Client: What are the two sequences?

Consultant: The target is a DUF4325 domain-containing protein from Companilactobacillus, possibly just one domain of it: MKKIVIQKVINNSLAVNTEQGKMVFTVINEALNHGEKITIDFTGLSTITTAFLNLSIGRLYQMNTQEELKERINVDLSTLSLYQQEKLQRVIDNVKVKIDDEKLNEG

The starting binder is a nanobody: QVQLVESGGGLVQPGRSLRLSCAASGYTNDIFIMAWYRQAPGKQRELVASILDENSINYADSVKGRFTISRDNGKNTVYLQMNSLKPEDTAVYYCNVPSKRYWGQGTQVTVSS

Computed backbone of the complex, before any changes:
């Protein structure tokens, strides 16, 4: 199981913008494409914004079902404060729509 | 509308076990964090455990190794197995979905010799 430490991926304790979110998503997605099981570790982050979470974690749930992700991804809740867990849940709620989106392939 | 119903509390002697249940209804999202909190008299409410799925679980340090949180497949029910109970575990236990800010009425756990 591969541990992805977000602070190390973005080289910053502030996880605040969409570019950082895309960096983290890319690392996670590449690991998944190689069949790896991963742990997402939030240690070392002093700030986590919804902008960052939407494009990192939210995007994973937007593109995959919970059934697909739960066997391959461990979201290490122990590395998140209560407030950060609330923020994560809001992000998941906002992108909970499963994307079965054939129309993107036509455009 | 979301409803959270806690059950399973009671009066027990130190060293014994209780199993709490939290049934969520009216919640339409397939993916949600559910958490157990507790509040002793005169103290602030504190996180006990949280779960997103069987591989994404958090415990407070004071309960690690004694409490186990789990989730029923196909139902929105979360359990808290509390082993080796101590008097300091005495509290009202609440379940909560963080993003919804809904709190149940709680279930009393009393551990006394």
């Amino acid at each position: 199981m591969k541990k992805i430490v977000i602070q190390k991926v973005i080289n910053n304790s502030l996880a605040v913008n969409t570019e950082q979110g895309k960096m983290v998503f890319t690392v996670i997605n590449e690991a998944l494409n190689h069949g790896e099981k991963i742990t997402i570790d939030f240690t070392g982050l002093s700030t986590i914004t919804t902008a960052f979470l939407n494009l990192s974690i939210g995007r994973l749930y937007q593109m995959n079902t919970q059934e697909e992700l739960k066997e391959r991804i461990n979201v290490d809740l122990s590395t998140l404060s209560l407030y950060q867990q609330e923020k994560l849940q809001r992000v998941i709620d906002n992108v909970k729509v499963k994307i079965d989106d054939e129309k993107l392939n036509e455009g | 509308q979301v409803q959270l119903v806690e059950s399973g509390g009671g009066l027990v002697q130190p060293g014994r076990s209780l199993r709490l249940s939290c049934a969520a209804s009216g919640y339409t999202n397939d993916i949600f964090i559910m958490a157990w909190y507790r509040q002793a008299p005169g103290k602030q409410r504190e996180l006990v455990a949280s779960i997103l799925d069987e591989n994404s679980i958090n415990y407070a340090d004071s309960v690690k190794g004694r409490f186990t949180i789990s989730r029923d497949n196909g139902k929105n029910t979360v359990y808290l197995q509390m082993n080796s109970l101590k008097p300091e575990d005495t509290a009202v236990y609440y379940c909560n979905v963080p993003s919804k800010r809904y709190w149940g009425q709680g279930t009393q756990v009393t551990v006394s010799s």

Client: Where does the nanobody sit?

Consultant: On a largely helical surface that includes target Y61, Q66, K70, L77, Q89, I92 and D93, alongside the strand residues I73, N74 and V75. CDR2 lies by K70 and the strand, while CDR1 and CDR3 meet around Q89 and D93. Numbering is sequential along each chain, with no antibody scheme. All structures and effects on binding here are computed, not measured.

Client: What does the first step, D53->L in CDR2, do?

Consultant: The modelled interface deteriorates. Binder D53 rests against target K70, and with leucine there the nanobody has no reliable placement. Losing a negative charge beside a lysine may matter in this setting. The starting design remains the current lead.

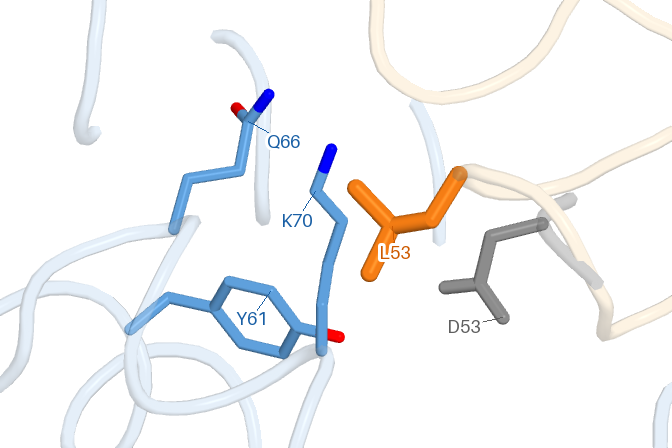
D53->L near target Y61, Q66 and K70, with the old side chain gray, the new one orange and target residues blue. In every panel, a dashed line is a polar contact in that particular model; a bond that most other predictions lack is treated as absent in the text.

Client: And S56->Y, in the same loop?

Consultant: This mutation makes the modelled interface deteriorate. The serine lies against target V75 and hydrogen bonds to its backbone. The tyrosine variant cannot be positioned with confidence, perhaps because a ring is too bulky so close to the strand.

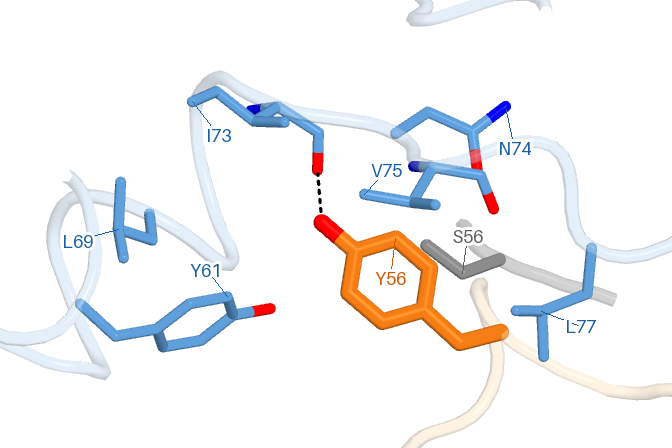
S56->Y beside target I73, N74, V75 and L77.

Client: What about N58->A, further along CDR2?

Consultant: The modelled interface improves, and this becomes the current lead. Alanine touches target L77 and S78 just as asparagine does, and a methyl group plausibly suits the leucine better than a polar amide. Binder I33 also reaches target L77 and binder V97 meets Q89, although binder N29 and I31 lose their hydrogen bonds to D93 and Q89.

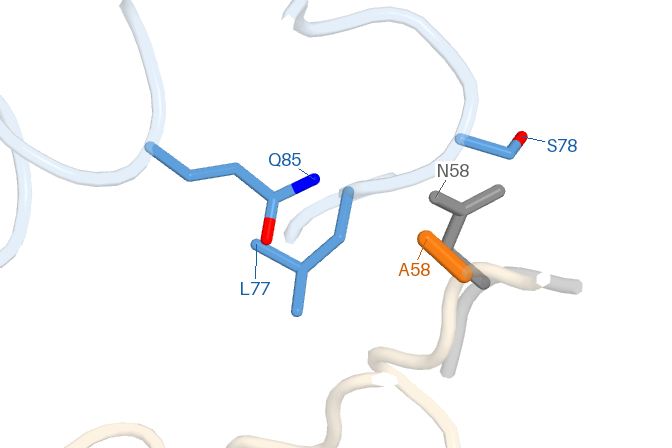
N58->A with target L77, S78 and Q85.

Client: How does S99->P in CDR3 fare?

Consultant: It leaves a poorer modelled interface. The serine contacts target Q89 and hydrogen bonds to D93, whereas proline only grazes E86 and R90. The two CDR1 hydrogen bonds return, but binder V97 leaves Q89. Proline's rigid ring may constrain the loop unfavorably.

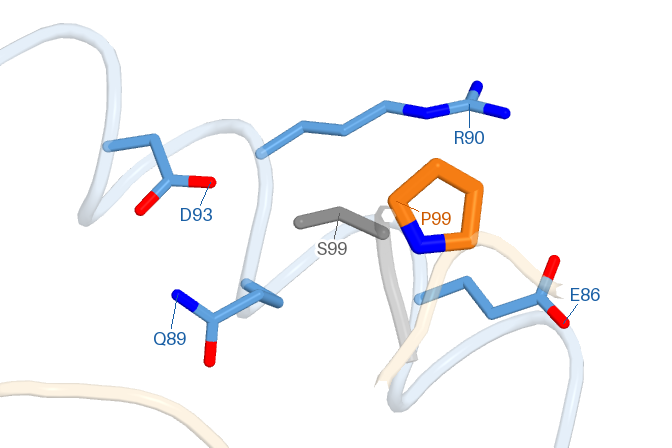
S99->P among target E86, Q89, R90 and D93.

Client: And L52->F in CDR2?

Consultant: The modelled interface deteriorates sharply. Binder L52 sits against target V75 and I92, both hydrophobic. Phenylalanine is hydrophobic too, yet no dependable arrangement emerges with it, which suggests that shape matters in this space.

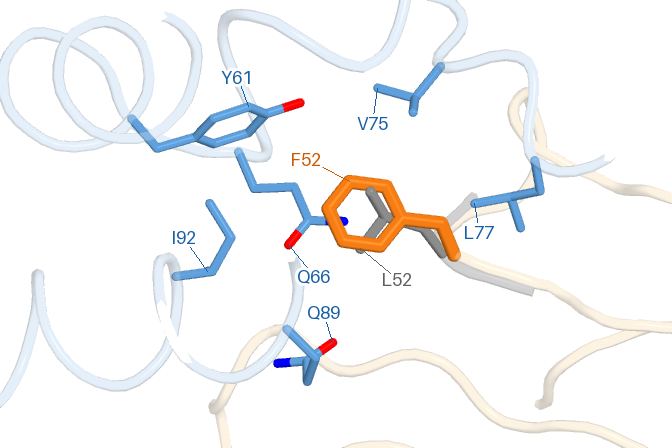
L52->F near target Y61, V75, L77 and I92.

Client: What happens with D53->L now that A58 is present?

Consultant: This time the modelled interface improves, so the current lead becomes D53->L/N58->A. In the A58 design, the aspartate makes only marginal contact with target K70. Leucine lies against Q66, L69 and K70, probably using the nonpolar parts of those side chains. Binder L52 gains target Y61, and binder N55 and S56 add hydrogen bonds to the I73 backbone and to N74, while binder I33 loses L77. The same mutation can thus go either way, depending on the rest of the loop.

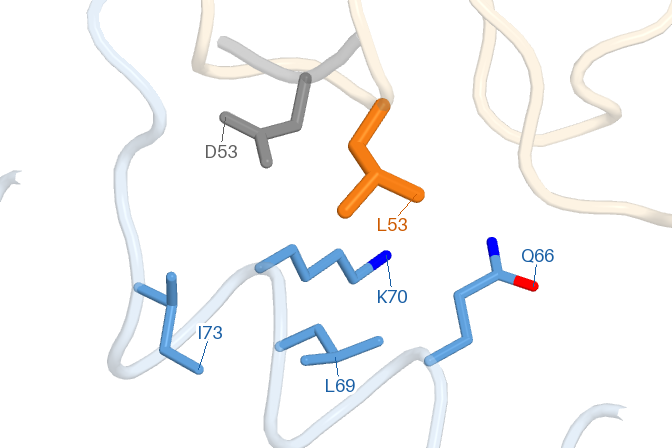
D53->L with target Q66, L69, K70 and I73.

Client: And S56->Y on this background?

Consultant: The deterioration in the modelled interface is large. The serine now hydrogen bonds to target N74 and the V75 backbone, and nestles against V75 and L77. Tyrosine again leaves the placement uncertain, consistent with a spot too tight for a ring.

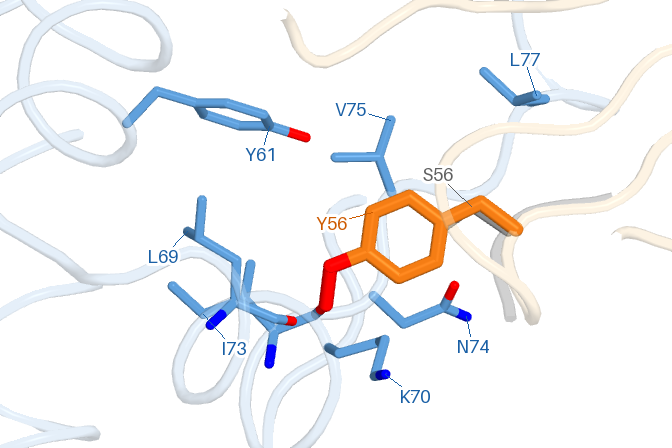
S56->Y by target N74, V75 and L77.

Client: What does N29->S in CDR1 do?

Consultant: The modelled interface is essentially unchanged, and the current lead keeps N29. The asparagine hydrogen bonds to the backbone of target I92, while serine just brushes Q66 and K96. Elsewhere, binder N73 gains a hydrogen bond to target K70, and binder L53 loses Q66. The asparagine's bond seems dispensable, or its loss is offset.

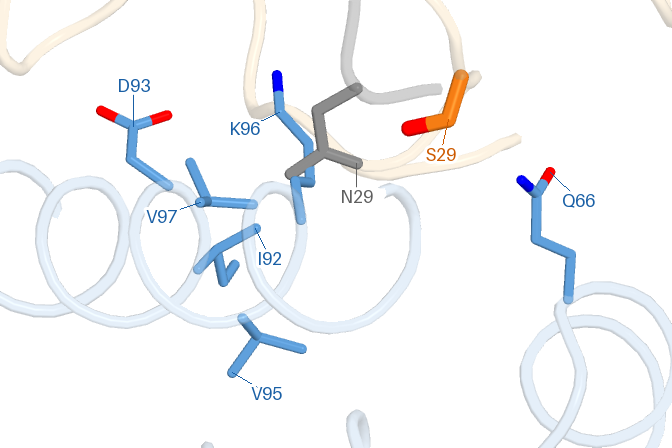
N29->S near target Q66, I92, D93 and K96.

Client: And K100->N in CDR3?

Consultant: The modelled interface holds about level, so K100 stays. The lysine forms a salt bridge with target D93, whereas asparagine finds no lasting partner, and binder P98 picks up Q89. A salt bridge may add little when water competes for both charges.

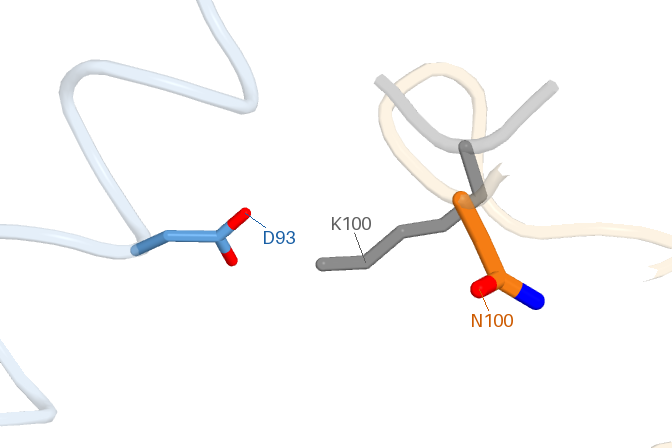
K100->N with target D93.

Client: What about S56->H?

Consultant: The modelled interface deteriorates markedly. Like serine, histidine hydrogen bonds to target N74 and touches V75 and L77, but its backbone partner is I73 instead of V75. Binder N55 loses its own bond to I73. As with tyrosine, the ring may be too large to let the loop settle against the strand, however many contacts it makes itself.

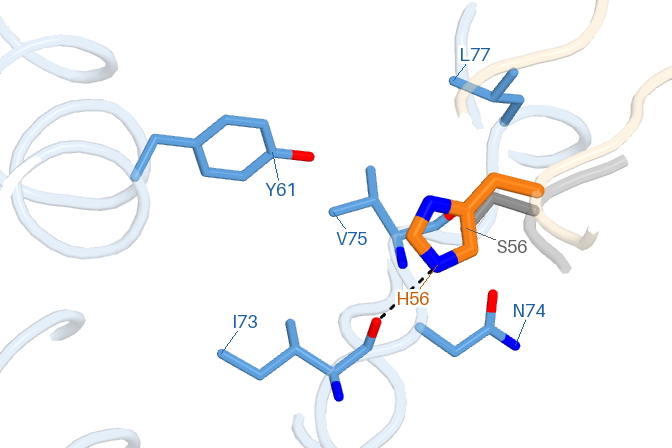
S56->H against target I73, N74, V75 and L77.

Client: How does L53->I compare with the current lead?

Consultant: Its modelled interface is poorer. Leucine's contacts with target Q66, L69 and K70 give way to glancing ones with K70, I73 and N74. Binder L52 trades Y61 and I92 for L77, and binder E54 loses its salt bridge to K70, despite some gains in CDR1. Branching next to the backbone may be what shifts the loop.

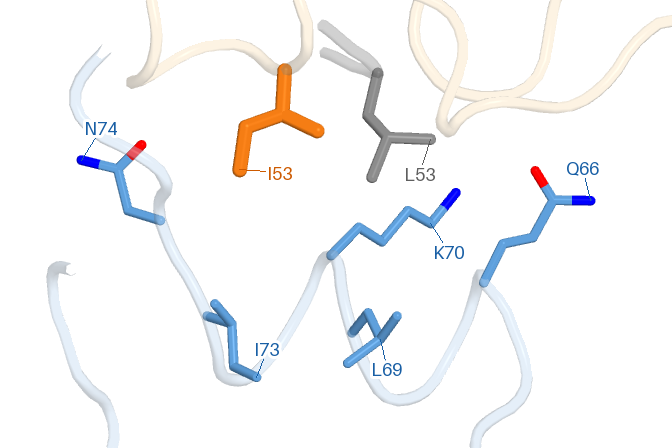
L53->I among target Q66, L69, K70, I73 and N74.

Client: And F32->T in CDR1?

Consultant: That step brings a steep deterioration in the modelled interface. The phenylalanine hardly meets target Q89, yet with threonine the complex has no trustworthy arrangement. Direct contacts don't explain this, though the ring might support the shape of CDR1.

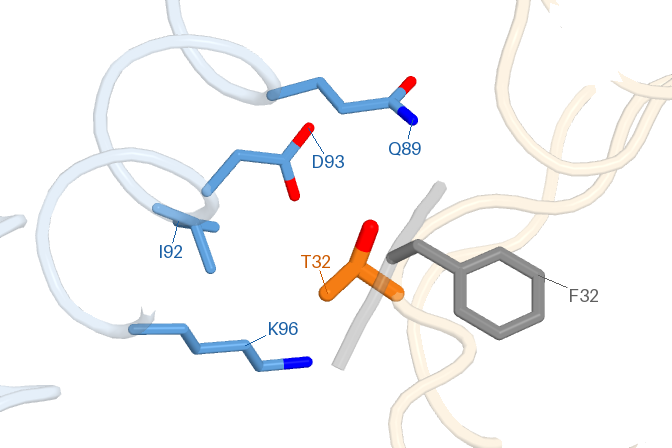
F32->T near target Q89, I92, D93 and K96.

Client: What does L53->W do?

Consultant: It makes little difference to the modelled interface, and L53 is retained. Tryptophan keeps target K70 and exchanges Q66 and L69 for Y61. Binder L52 loses Y61 and I92, and binder N55 loses its bond to the K70 backbone. There appears to be room for bulk here, but the ring's gains may be cancelled by its neighbors' losses.

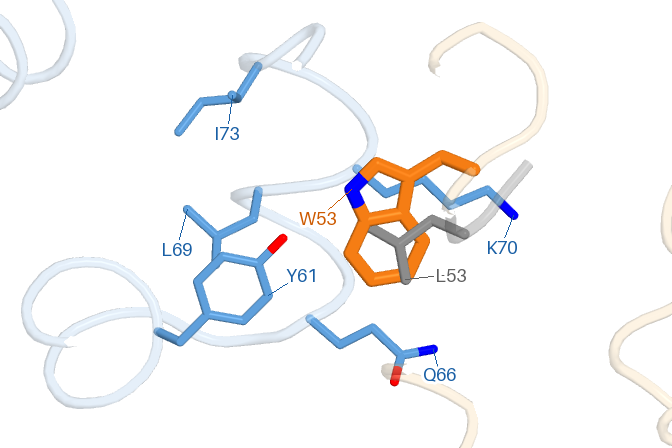
L53->W with target Y61, Q66, L69 and K70.

Client: And I33->L in CDR1?

Consultant: The modelled interface deteriorates. Both residues touch target Q89 and hydrogen bond to it through their backbone, but leucine misses L88. Binder I31 also loses Y61 and I92, while binder D30 and F32 move onto Q66, with F32 reaching I92 as well. Isoleucine's shape seems to seat CDR1 better on the hydrophobic residues.

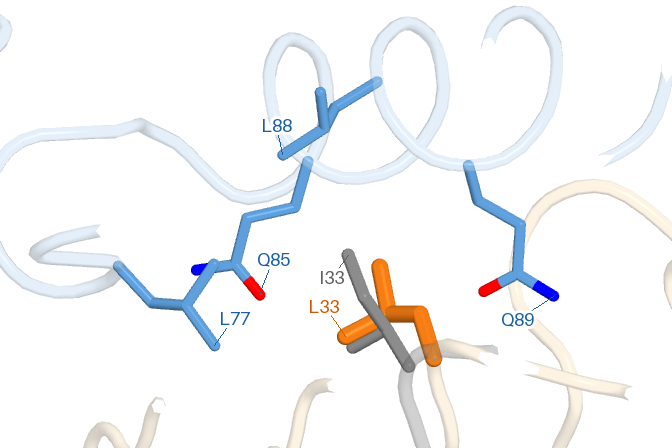
I33->L near target L77, Q85, L88 and Q89.

Client: What about L52->V?

Consultant: Here the modelled interface deteriorates severely. In the current lead, the leucine spans target Y61, V75 and I92, and with valine the nanobody's position is unresolved. Valine may be too short and phenylalanine too large, pointing to a close fit for leucine.

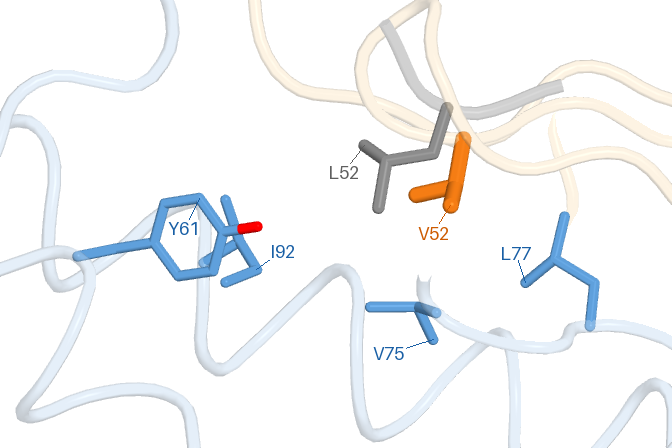
L52->V with target Y61, V75, L77 and I92.

Client: And N55->G in CDR2?

Consultant: The result is a much poorer modelled interface. The asparagine hydrogen bonds to the backbone of target K70 and I73, and the glycine variant yields no credible placement. Removing the amide and loosening the loop could both contribute.

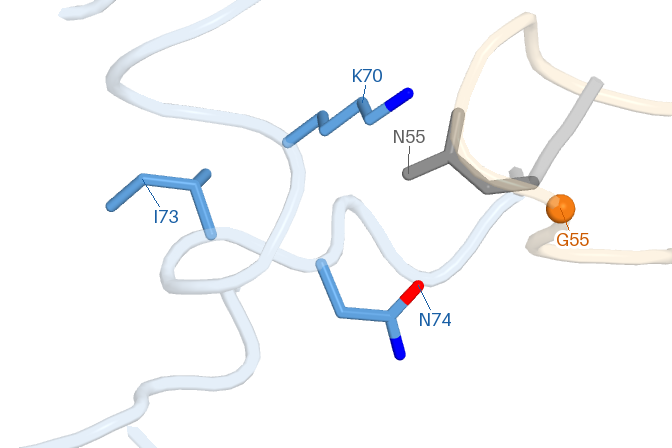
N55->G beside target K70, I73 and N74.

Client: How does V97->L in CDR3 turn out?

Consultant: With that mutation the modelled interface deteriorates. Binder V97 leans on target Q89, while leucine keeps no consistent contact. Binder N29, I31 and N73 gain hydrogen bonds, but binder L52 loses target Y61. The longer side chain may nudge the nanobody off its hydrophobic contacts.

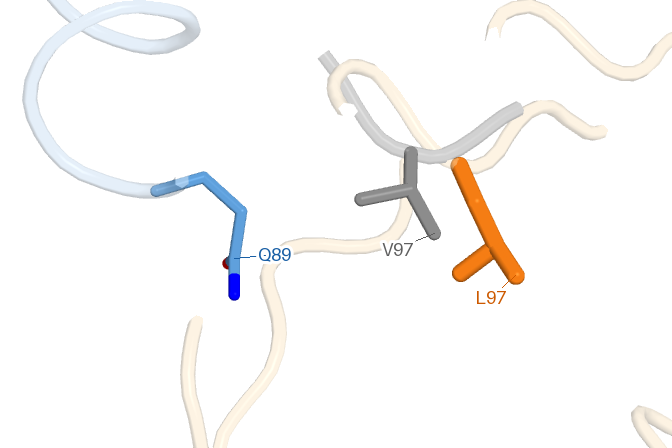
V97->L with target Q89.

Client: And S99->G?

Consultant: The modelled interface improves, making this the current lead. Serine touches target Q89 and R90 and hydrogen bonds to D93, whereas glycine merely skims E86. Binder L52 also loses V75, so the contacts don't account for the gain. Since proline does worse here, CDR3 may benefit from backbone freedom.

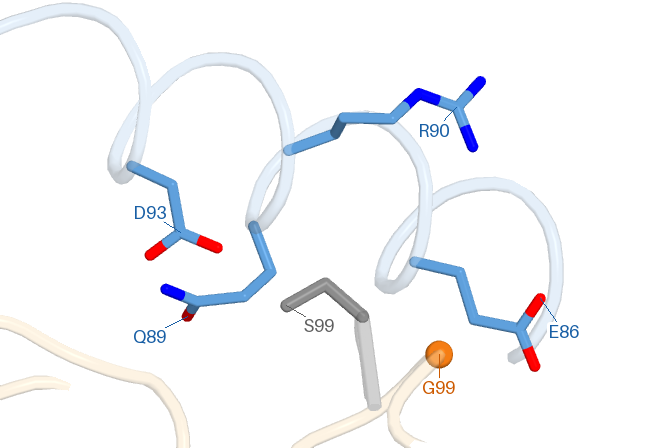
S99->G among target E86, Q89, R90 and D93.

Client: Which design is best overall?

Consultant: D53->L/N58->A/S99->G. Its modelled interface is far better than the starting one, though it is predicted with only moderate confidence. Its sequence is: QVQLVESGGGLVQPGRSLRLSCAASGYTNDIFIMAWYRQAPGKQRELVASILLENSIAYADSVKGRFTISRDNGKNTVYLQMNSLKPEDTAVYYCNVPGKRYWGQGTQVTVSS

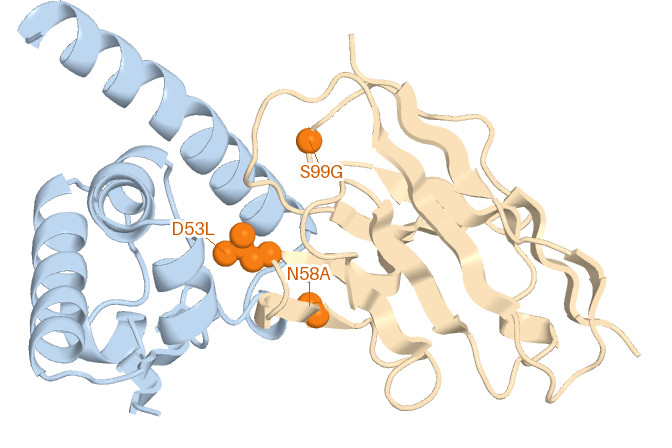
The final complex, with the target pale blue, the binder pale orange and side chains that differ from the start as orange spheres.

Client: What does this target want from a binder?

Consultant: The predictions favor a closely fitted CDR2. That means leucine at binder 52 by target I92, asparagine at 55 bonding to the K70 and I73 backbone, and a small serine at 56 against N74 and V75. Alanine at 58 suits target L77, and once it is present, leucine at 53 suits Q66, L69 and K70, with tryptophan about equal.

In CDR1 they favor keeping F32, and I33 against target L88 and Q89. In CDR3 they favor valine at 97 and glycine at 99. Binder N29 and K100, both near target D93, each tolerate a neutral polar replacement.

The changes to avoid, on these predictions, are rings at 56, phenylalanine or valine at 52, glycine at 55, threonine at 32 and proline at 99. Even swaps between similar hydrophobic residues at 33, 53 and 97 make the modelled interface deteriorate, so side-chain shape appears to matter as much as chemistry.